# Reading a minibinder's interface with a flavin-binding protein

Our starting design is a helical minibinder of 83 residues, resting mainly on the strands of a flavin-binding protein from Alphaproteobacteria.

Target: MHTPVVATADADARVMVLREFNPENWTLRFHTDARSPKVAVIGNGAPVAVLFYDQTEKVQLRCRGLARIVCDAAIADKAWQESDTFARRCYLGAPPGEERDEPSSGLPKDVEGRRPSEEQLAPARENFAVMLVTIETMDWYRLSSDGHKRAIFTRGKGQWVTP

Starting binder: GEVASYISPALPLQEIADVYVESPEEGDSDEVKALKKELRKLLAKRQYLKENGDDSKDDVQLAKELFNQIAAVILMIMIAYSQ

Modelled complex:
């Protein structure tokens, strides 16, 4: 499970779970609640950054590209159907960010701590969205005591730059 | 020539790819081992094109496609190493 930081055009950022990377078109796929504030910021197209940190090689990779939200399309239907029923449960809950008087999952009590049926999950589908990020640039930065290195890549092009 | 602009060993892509190909695989997951195997395969195709290609439109396009594929596989390895 990979949890990069995703930064949106409103200067907000959060960890998101990467679901797939398509190497043929440099597209990252994430899942999100359609009611989340970031969905309004992104809409049908907005710039985002996705930050990965590789602890093994001590590399920060900053990917920048265009994000879009997809709700009512085959890719979202397929992603929904392929998601575990327990994982889909969060889309039955209260909208992300809704105020509460005390800590709460926001889930209906009949599914809290339980695996819901397909029938119970049906209303949640409308709250499920796919976020696609098409990468335009990759900014590779490696820390080293012998000298840091940095390179910027676009399709068909790579350039050493000063760290 | 024009093919050389995508496949030169002096490019950052080559040096960065070599970091992952040459790194020890002890402790790597099956996913990372498979990605490094794919990276070696793509680098071999790139080397073949370097030795046998010309500046035809087909070879230029292939060199560019290999560049992008290698960059994508490096990203996949980095994702696999990331949290």
């Amino acid at each position: 499970m990979h949890t990069p930081v995703v930064a949106t055009a409103d200067a907000d950022a959060r960890v998101m779970v990467l679901r797939e990377f398509n190497p043929e078109n440099w597209t990252l796929r994430f899942h999100t609640d359609a009611r989340s504030p970031k969905v309004a910021v992104i809409g049908n197209g907005a710039p985002v950054a996705v930050l990965f940190y590789d602890q093994t090689e001590k590399v920060q990779l900053r990917c920048r590209g265009l994000a879009r939200i997809v709700c009512d399309a085959a890719i979202a239907d397929k992603a929904w159907q392929e998601s575990d029923t327990f994982a889909r449960r969060c889309y039955l809950g209260a909208p992300p960010g809704e105020e509460r008087d005390e800590p709460s999952s926001g889930l209906p009590k009949d599914v809290e701590g339980r695996r819901p049926s397909e029938e119970q999950l049906a209303p949640a589908r409308e709250n499920f969205a796919v976020m696609l990020v098409t990468i335009e640039t990759m900014d590779w930065y490696r820390l080293s005591s012998d000298g840091h290195k940095r390179a910027i890549f676009t399709r068909g092009k790579g350039q050493w730059v000063t760290p | 020539g024009e093919v050389a602009s995508y496949i030169s060993p002096a490019l950052p892509l080559q040096e960065i790819a070599d970091v992952y190909v040459e790194s020890p695989e002890e402790g790597d997951s099956d996913e990372v081992k498979a990605l490094k195997k794919e990276l070696r395969k793509l680098l071999a195709k790139r080397q073949y094109l370097k030795e046998n290609g010309d500046d035809s439109k087909d070879d230029v396009q292939l060199a560019k496609e290999l560049f992008n594929q290698i960059a994508a596989v490096i990203l996949m390895i980095m994702i696999a190493y990331s949290q």

Binder helix 2 lies across the target's Trp140, Phe153 and Trp160, while helix 4 covers its Phe21, Phe52 and Leu61. Every structure and outcome here is computed, and nothing is measured. Each step makes substitutions in the parent, the best binder so far.

## Step 1

Problem: We change isoleucine 16 to valine, asparagine 68 to leucine, alanine 72 to threonine and leucine 75 to lysine. The originals touch target Trp140, Arg155, Pro23 and Leu61, respectively. Does this hurt or help binding?

Solution: It is predicted to hurt badly, and no reliable pose emerges. Burying lysine's charge in a hydrophobic patch is a likely cause, though not isolated here.

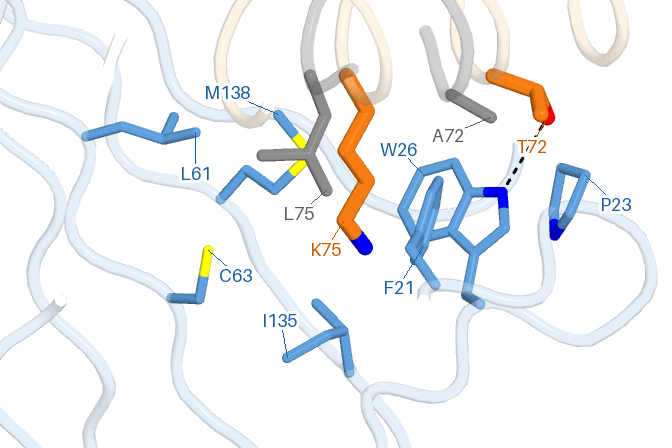
Leucine 75 to lysine and alanine 72 to threonine, old side chains gray and new orange, with target Phe21, Pro23 and Leu61 in blue. These views use one predicted model apiece and draw its polar contacts as dashes; a bond that most other predictions lack is treated as absent in the text.

## Step 2

Problem: Take proline 12 to lysine, glutamate 15 to tryptophan, lysine 64 to arginine and isoleucine 79 to lysine. Pro12 and Glu15 meet target Trp160, Lys64 grazes target Gly156, and Ile79 contacts target Phe21. Is this a gain or a loss?

Solution: Seemingly a heavy loss in predicted binding, with no dependable placement. Both new lysines probably suit the nonpolar surfaces poorly.

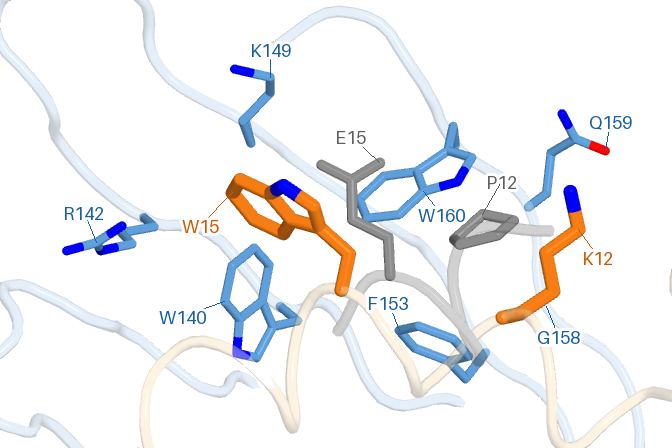
Proline 12 to lysine and glutamate 15 to tryptophan, near target Lys149, Phe153 and Trp160.

## Step 3

Problem: Predict the outcome of proline 12 to isoleucine with isoleucine 79 to serine. Pro12 covers target Ala151, Phe153 and Trp160; Ile79 sits among target His2, Leu18, Phe21 and Phe52.

Solution: Complex formation is predicted to be strongly disfavoured. Ile12 misses target Ala151, and Ser79 hydrogen-bonds to target His2 but leaves Leu18 and Phe21. Lost hydrophobic burial plausibly contributes.

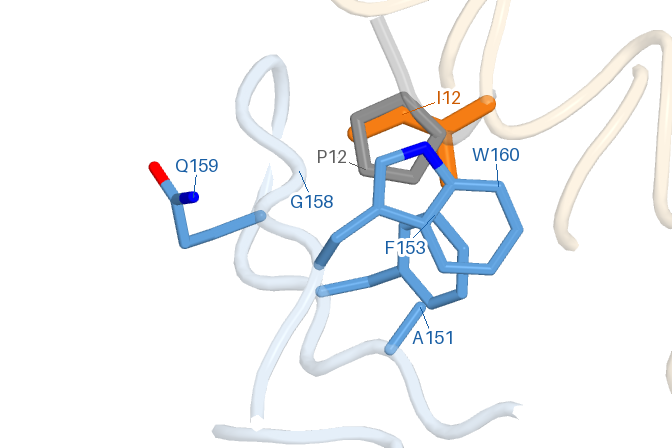
Proline 12 to isoleucine, beside target Ala151, Phe153 and Trp160.

## Step 4

Problem: Leu13 leans on target Phe153, and Val19 brushes target Glu57 and Arg142. Do leucine 13 to methionine and valine 19 to proline tighten or loosen the modelled complex?

Solution: They loosen it greatly in the model. The binder shifts, Met13 has no lasting contact, and Pro19 meets target Trp140 and Arg142. Proline within helix 2 may distort its backbone.

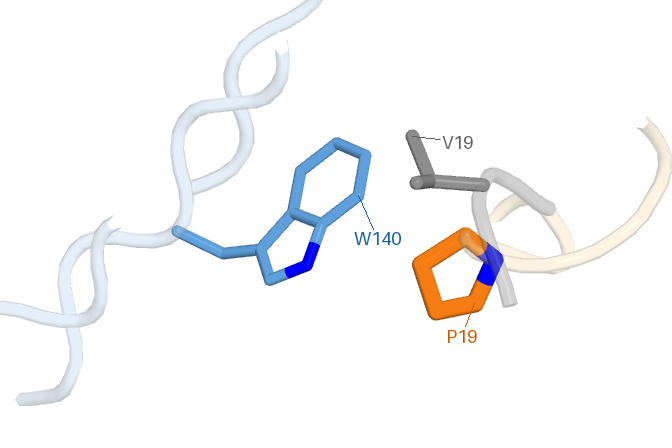
Valine 19 to proline near target Trp140, with the old binder laid onto the new pose.

## Step 5

Problem: Ala72 and Ile79 both touch target Phe21. Is binding enhanced by alanine 72 to glycine with isoleucine 79 to leucine?

Solution: No, predicted binding is sharply diminished, and the pose is uncertain. Glycine may destabilize helix 4, or leucine's different branching may fit poorly.

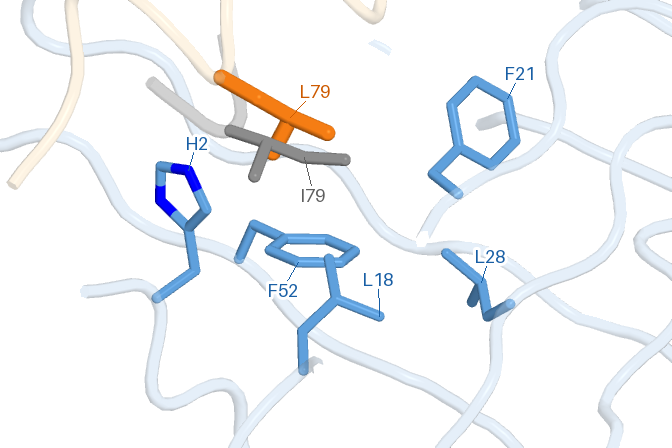
Isoleucine 79 to leucine, among target Leu18, Phe21 and Phe52.

## Step 6

Problem: Consider glutamate 15 to leucine, lysine 64 to glutamine, isoleucine 79 to valine and alanine 80 to leucine. The originals meet target Lys149, Gly156, Phe21 and His2, respectively, the second and fourth only faintly. Does this weaken the interaction?

Solution: Yes, the computed interaction weakens greatly. The salt bridge to target Lys149 goes, Val79 falls short of target Phe21, and the binder's tail loses hydrogen bonds to target His2 and Thr3. These losses may add up.

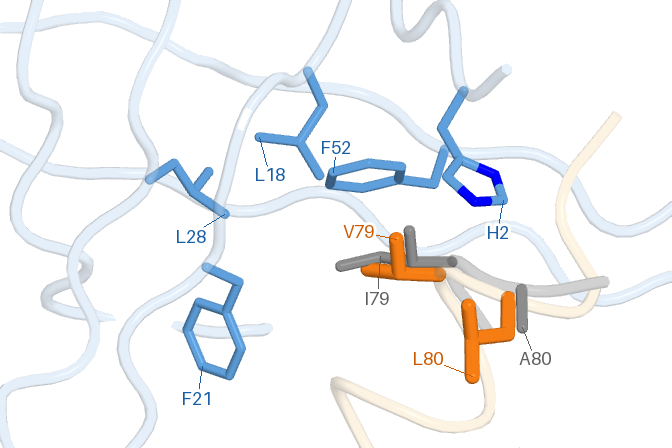
Isoleucine 79 to valine and alanine 80 to leucine, near target His2, Phe21 and Phe52.

## Step 7

Problem: Ile16 rests against target Trp140 and Phe153. Say whether isoleucine 16 to glutamate hurts or helps binding.

Solution: It hurts predicted binding severely. The binder moves, and Glu16 finds no stable partner. That aromatic surface probably cannot compensate for stripping water from a carboxylate.

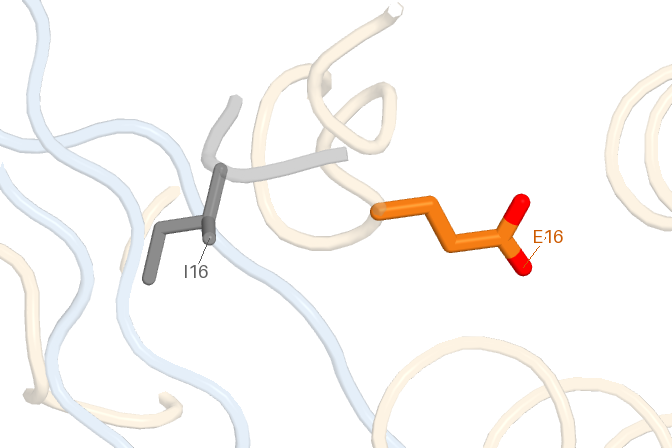
Isoleucine 16 to glutamate, with the old binder overlaid on the new pose and no target residue close enough to draw.

## Step 8

Problem: Glu15 forms a salt bridge with target Lys149 and touches target Trp160. In your view, is glutamate 15 to aspartate a gain or a loss?

Solution: Seemingly neither; the prediction is a wash, and the parent stays. The shorter Asp15 loses the bridge but keeps target Trp160, which binder Ile16 now also touches. The bridge appears dispensable.

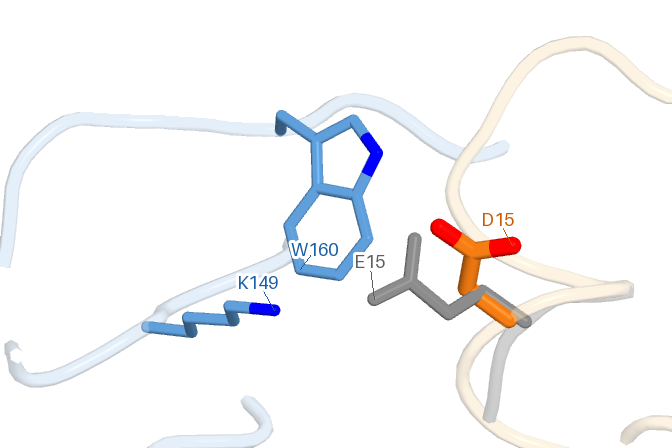
Glutamate 15 to aspartate, with target Lys149 and Trp160.

## Step 9

Problem: Leu13 contacts target Phe153. What does leucine 13 to valine do to complex formation?

Solution: It is predicted to be disfavoured. Val13 touches the same ring, so the contacts offer no explanation; valine's lower helix propensity might.

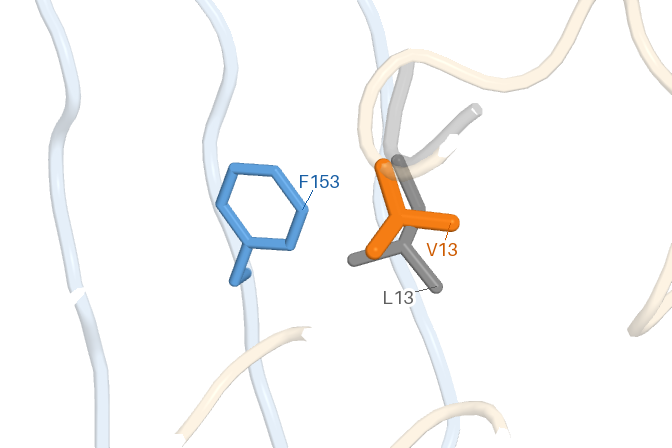
Leucine 13 to valine, against target Phe153.

## Step 10

Problem: Try leucine 11 to isoleucine, leucine 13 to lysine, phenylalanine 67 to histidine and leucine 75 to phenylalanine. Leu11 skims target Trp160, Leu13 and Phe67 share target Phe153, and Leu75 meets target Phe21, Leu61 and Met138. Does the complex tighten or loosen?

Solution: The modelled complex loosens drastically, without a trustworthy pose. Crowding at position 75 or charge at 13 could be responsible.

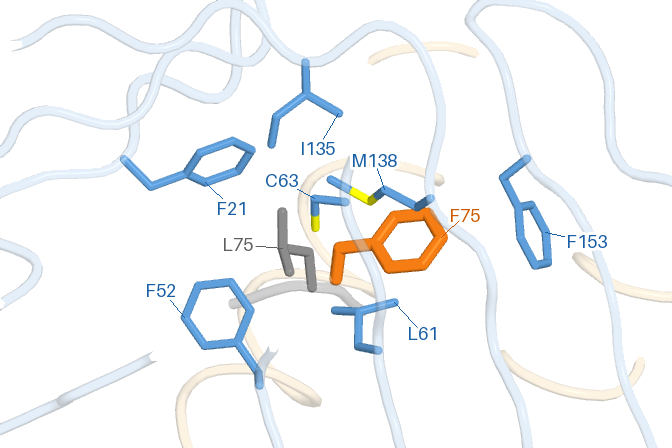
Leucine 75 to phenylalanine, among target Phe21, Leu61 and Met138.

## Step 11

Problem: Ala71 touches target Trp26. Is binding enhanced by alanine 71 to tryptophan?

Solution: Yes, predicted binding is enhanced, and this becomes the parent. Trp71 reaches target Met138, Trp140 and Phe153. Its broad ring probably buries enough nonpolar surface to offset neighbouring contacts lost with target Pro23 and Leu61.

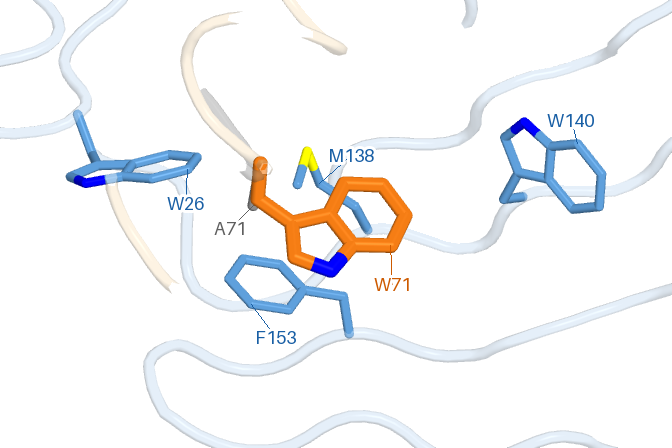
Alanine 71 to tryptophan, with target Trp26, Met138, Trp140 and Phe153.

## Step 12

Problem: Leu11 grazes target Gly158 and Trp160; Met78 contacts target Val59, Leu61 and Trp140. Do leucine 11 to asparagine and methionine 78 to isoleucine weaken the interaction?

Solution: No, the computed interaction tightens, and both carry forward. Asn11 just brushes target Trp160, and Ile78 keeps only target Leu61, so contacts do not explain the gain. Asparagine may simply suit the binder's loop.

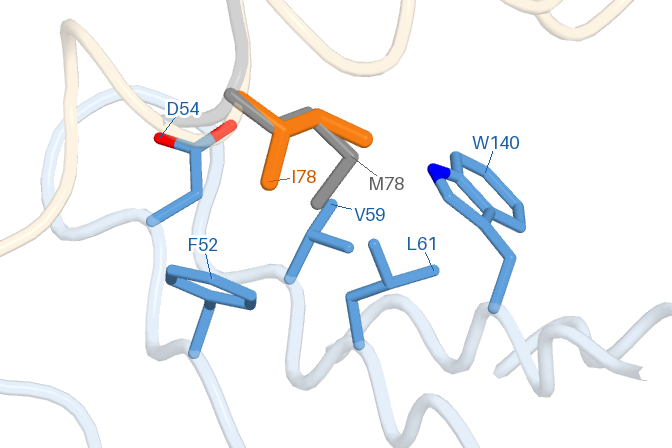
Methionine 78 to isoleucine, near target Val59, Leu61 and Trp140.

## Step 13

Problem: We change isoleucine 16 to valine, lysine 64 to tyrosine, phenylalanine 67 to histidine and tryptophan 71 to alanine. Lys64 has no steady partner; the others all touch target Phe153. Does this hurt or help binding?

Solution: It is predicted to help, and all four enter the parent. Tyr64 lies against target Arg155 and Gly156, while His67 hydrogen-bonds to the backbone of target Thr154 and Lys157. Val16 retains target Trp140 and Phe153, and Ala71 only target Trp26. The new contacts may outweigh the lost tryptophan, but no single substitution can claim the credit.

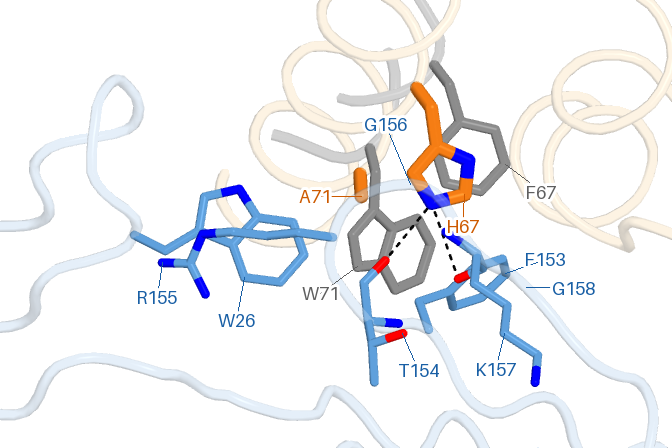
Phenylalanine 67 to histidine and tryptophan 71 to alanine, with target Trp26, Thr154 and Lys157.

## Step 14

Problem: Take alanine 4 to glutamate, valine 19 to aspartate, histidine 67 to phenylalanine and asparagine 68 to aspartate. Ala4 has no regular contact, Val19 touches target Glu57, Trp140 and Arg142, and His67 and Asn68 hydrogen-bond to the target's backbone. Would you call this a gain or a loss?

Solution: Seemingly a loss in predicted binding. Asp19 and Asp68 form salt bridges with target Arg142 and Arg155, but position 67 loses its hydrogen bonds, and binder Tyr20 loses its bond to target Asp54. The new charge pairs apparently fail to compensate.

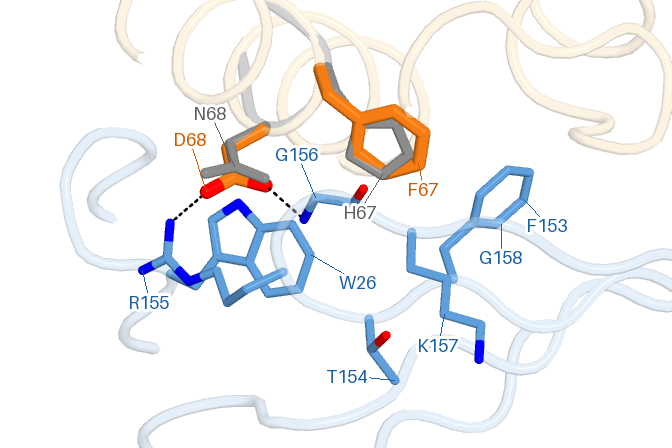
Histidine 67 to phenylalanine and asparagine 68 to aspartate, beside target Trp26, Phe153 and Arg155.

## Step 15

Problem: Predict the outcome of asparagine 11 to glutamate, proline 12 to alanine, asparagine 68 to lysine and alanine 72 to aspartate. The originals touch target Gly158, Phe153, Trp26 and Phe21, respectively.

Solution: Complex formation is predicted to be heavily disfavoured. Glu11 and Lys68 make little contact, Ala12 keeps only target Trp160, and Asp72 pairs with target Arg155 but leaves Phe21. Lost packing probably outweighs the added polar contacts.

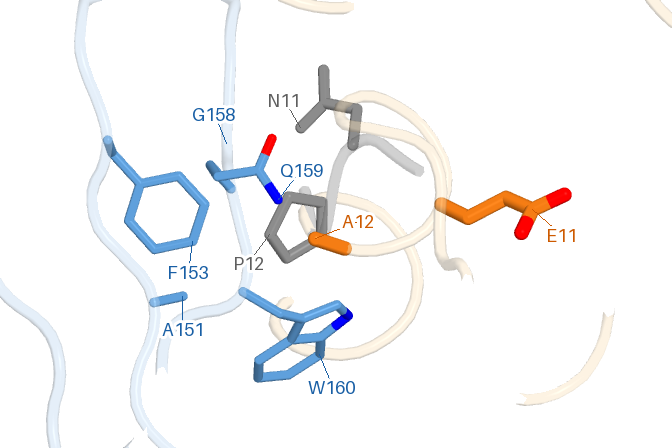
Proline 12 to alanine and asparagine 11 to glutamate, near target Phe153, Gly158 and Trp160.

## What does this target want?

The best design comes from step 13 and is predicted to bind far better than the start. It carries Asn11, Val16, Tyr64, His67 and Ile78, with alanine restored at 71.

Final binder: GEVASYISPANPLQEVADVYVESPEEGDSDEVKALKKELRKLLAKRQYLKENGDDSKDDVQLAYELHNQIAAVILMIIIAYSQ

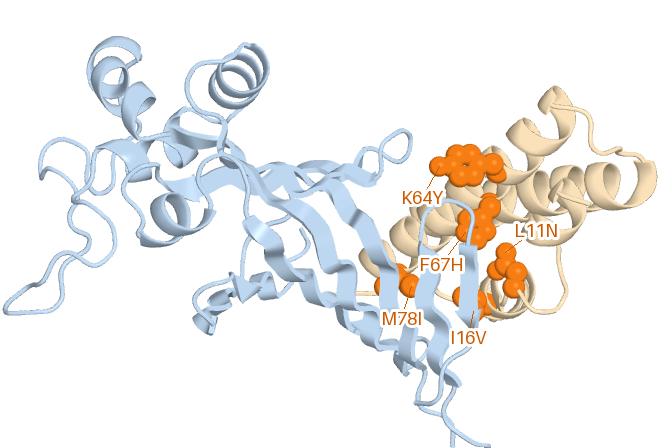
The final complex, target pale blue and binder pale orange, with side chains that differ from the start as orange spheres.

The predictions favour two hydrophobic anchors. On binder helix 2, Pro12, Leu13 and valine or isoleucine at 16 cover the target's aromatic patch. On helix 4, Ala72, Leu75 and Ile79 gather around target Phe21. Every variant replacing 12, 72, 75 or 79 fares far worse, although always alongside other substitutions.

At the rim, the predictions favour Tyr64, His67 and Asn68 together, offering a ring and hydrogen bonds to the target's turn around Gly156. Binder position 71 benefits from tryptophan as a lone substitution but does not require it, and 15 accepts either acidic side chain.

They argue against charges in the anchors, smaller side chains at 13 or 79, and probably proline or glycine in mid-helix. Extra salt bridges appear a poor trade for close packing and backbone hydrogen bonds.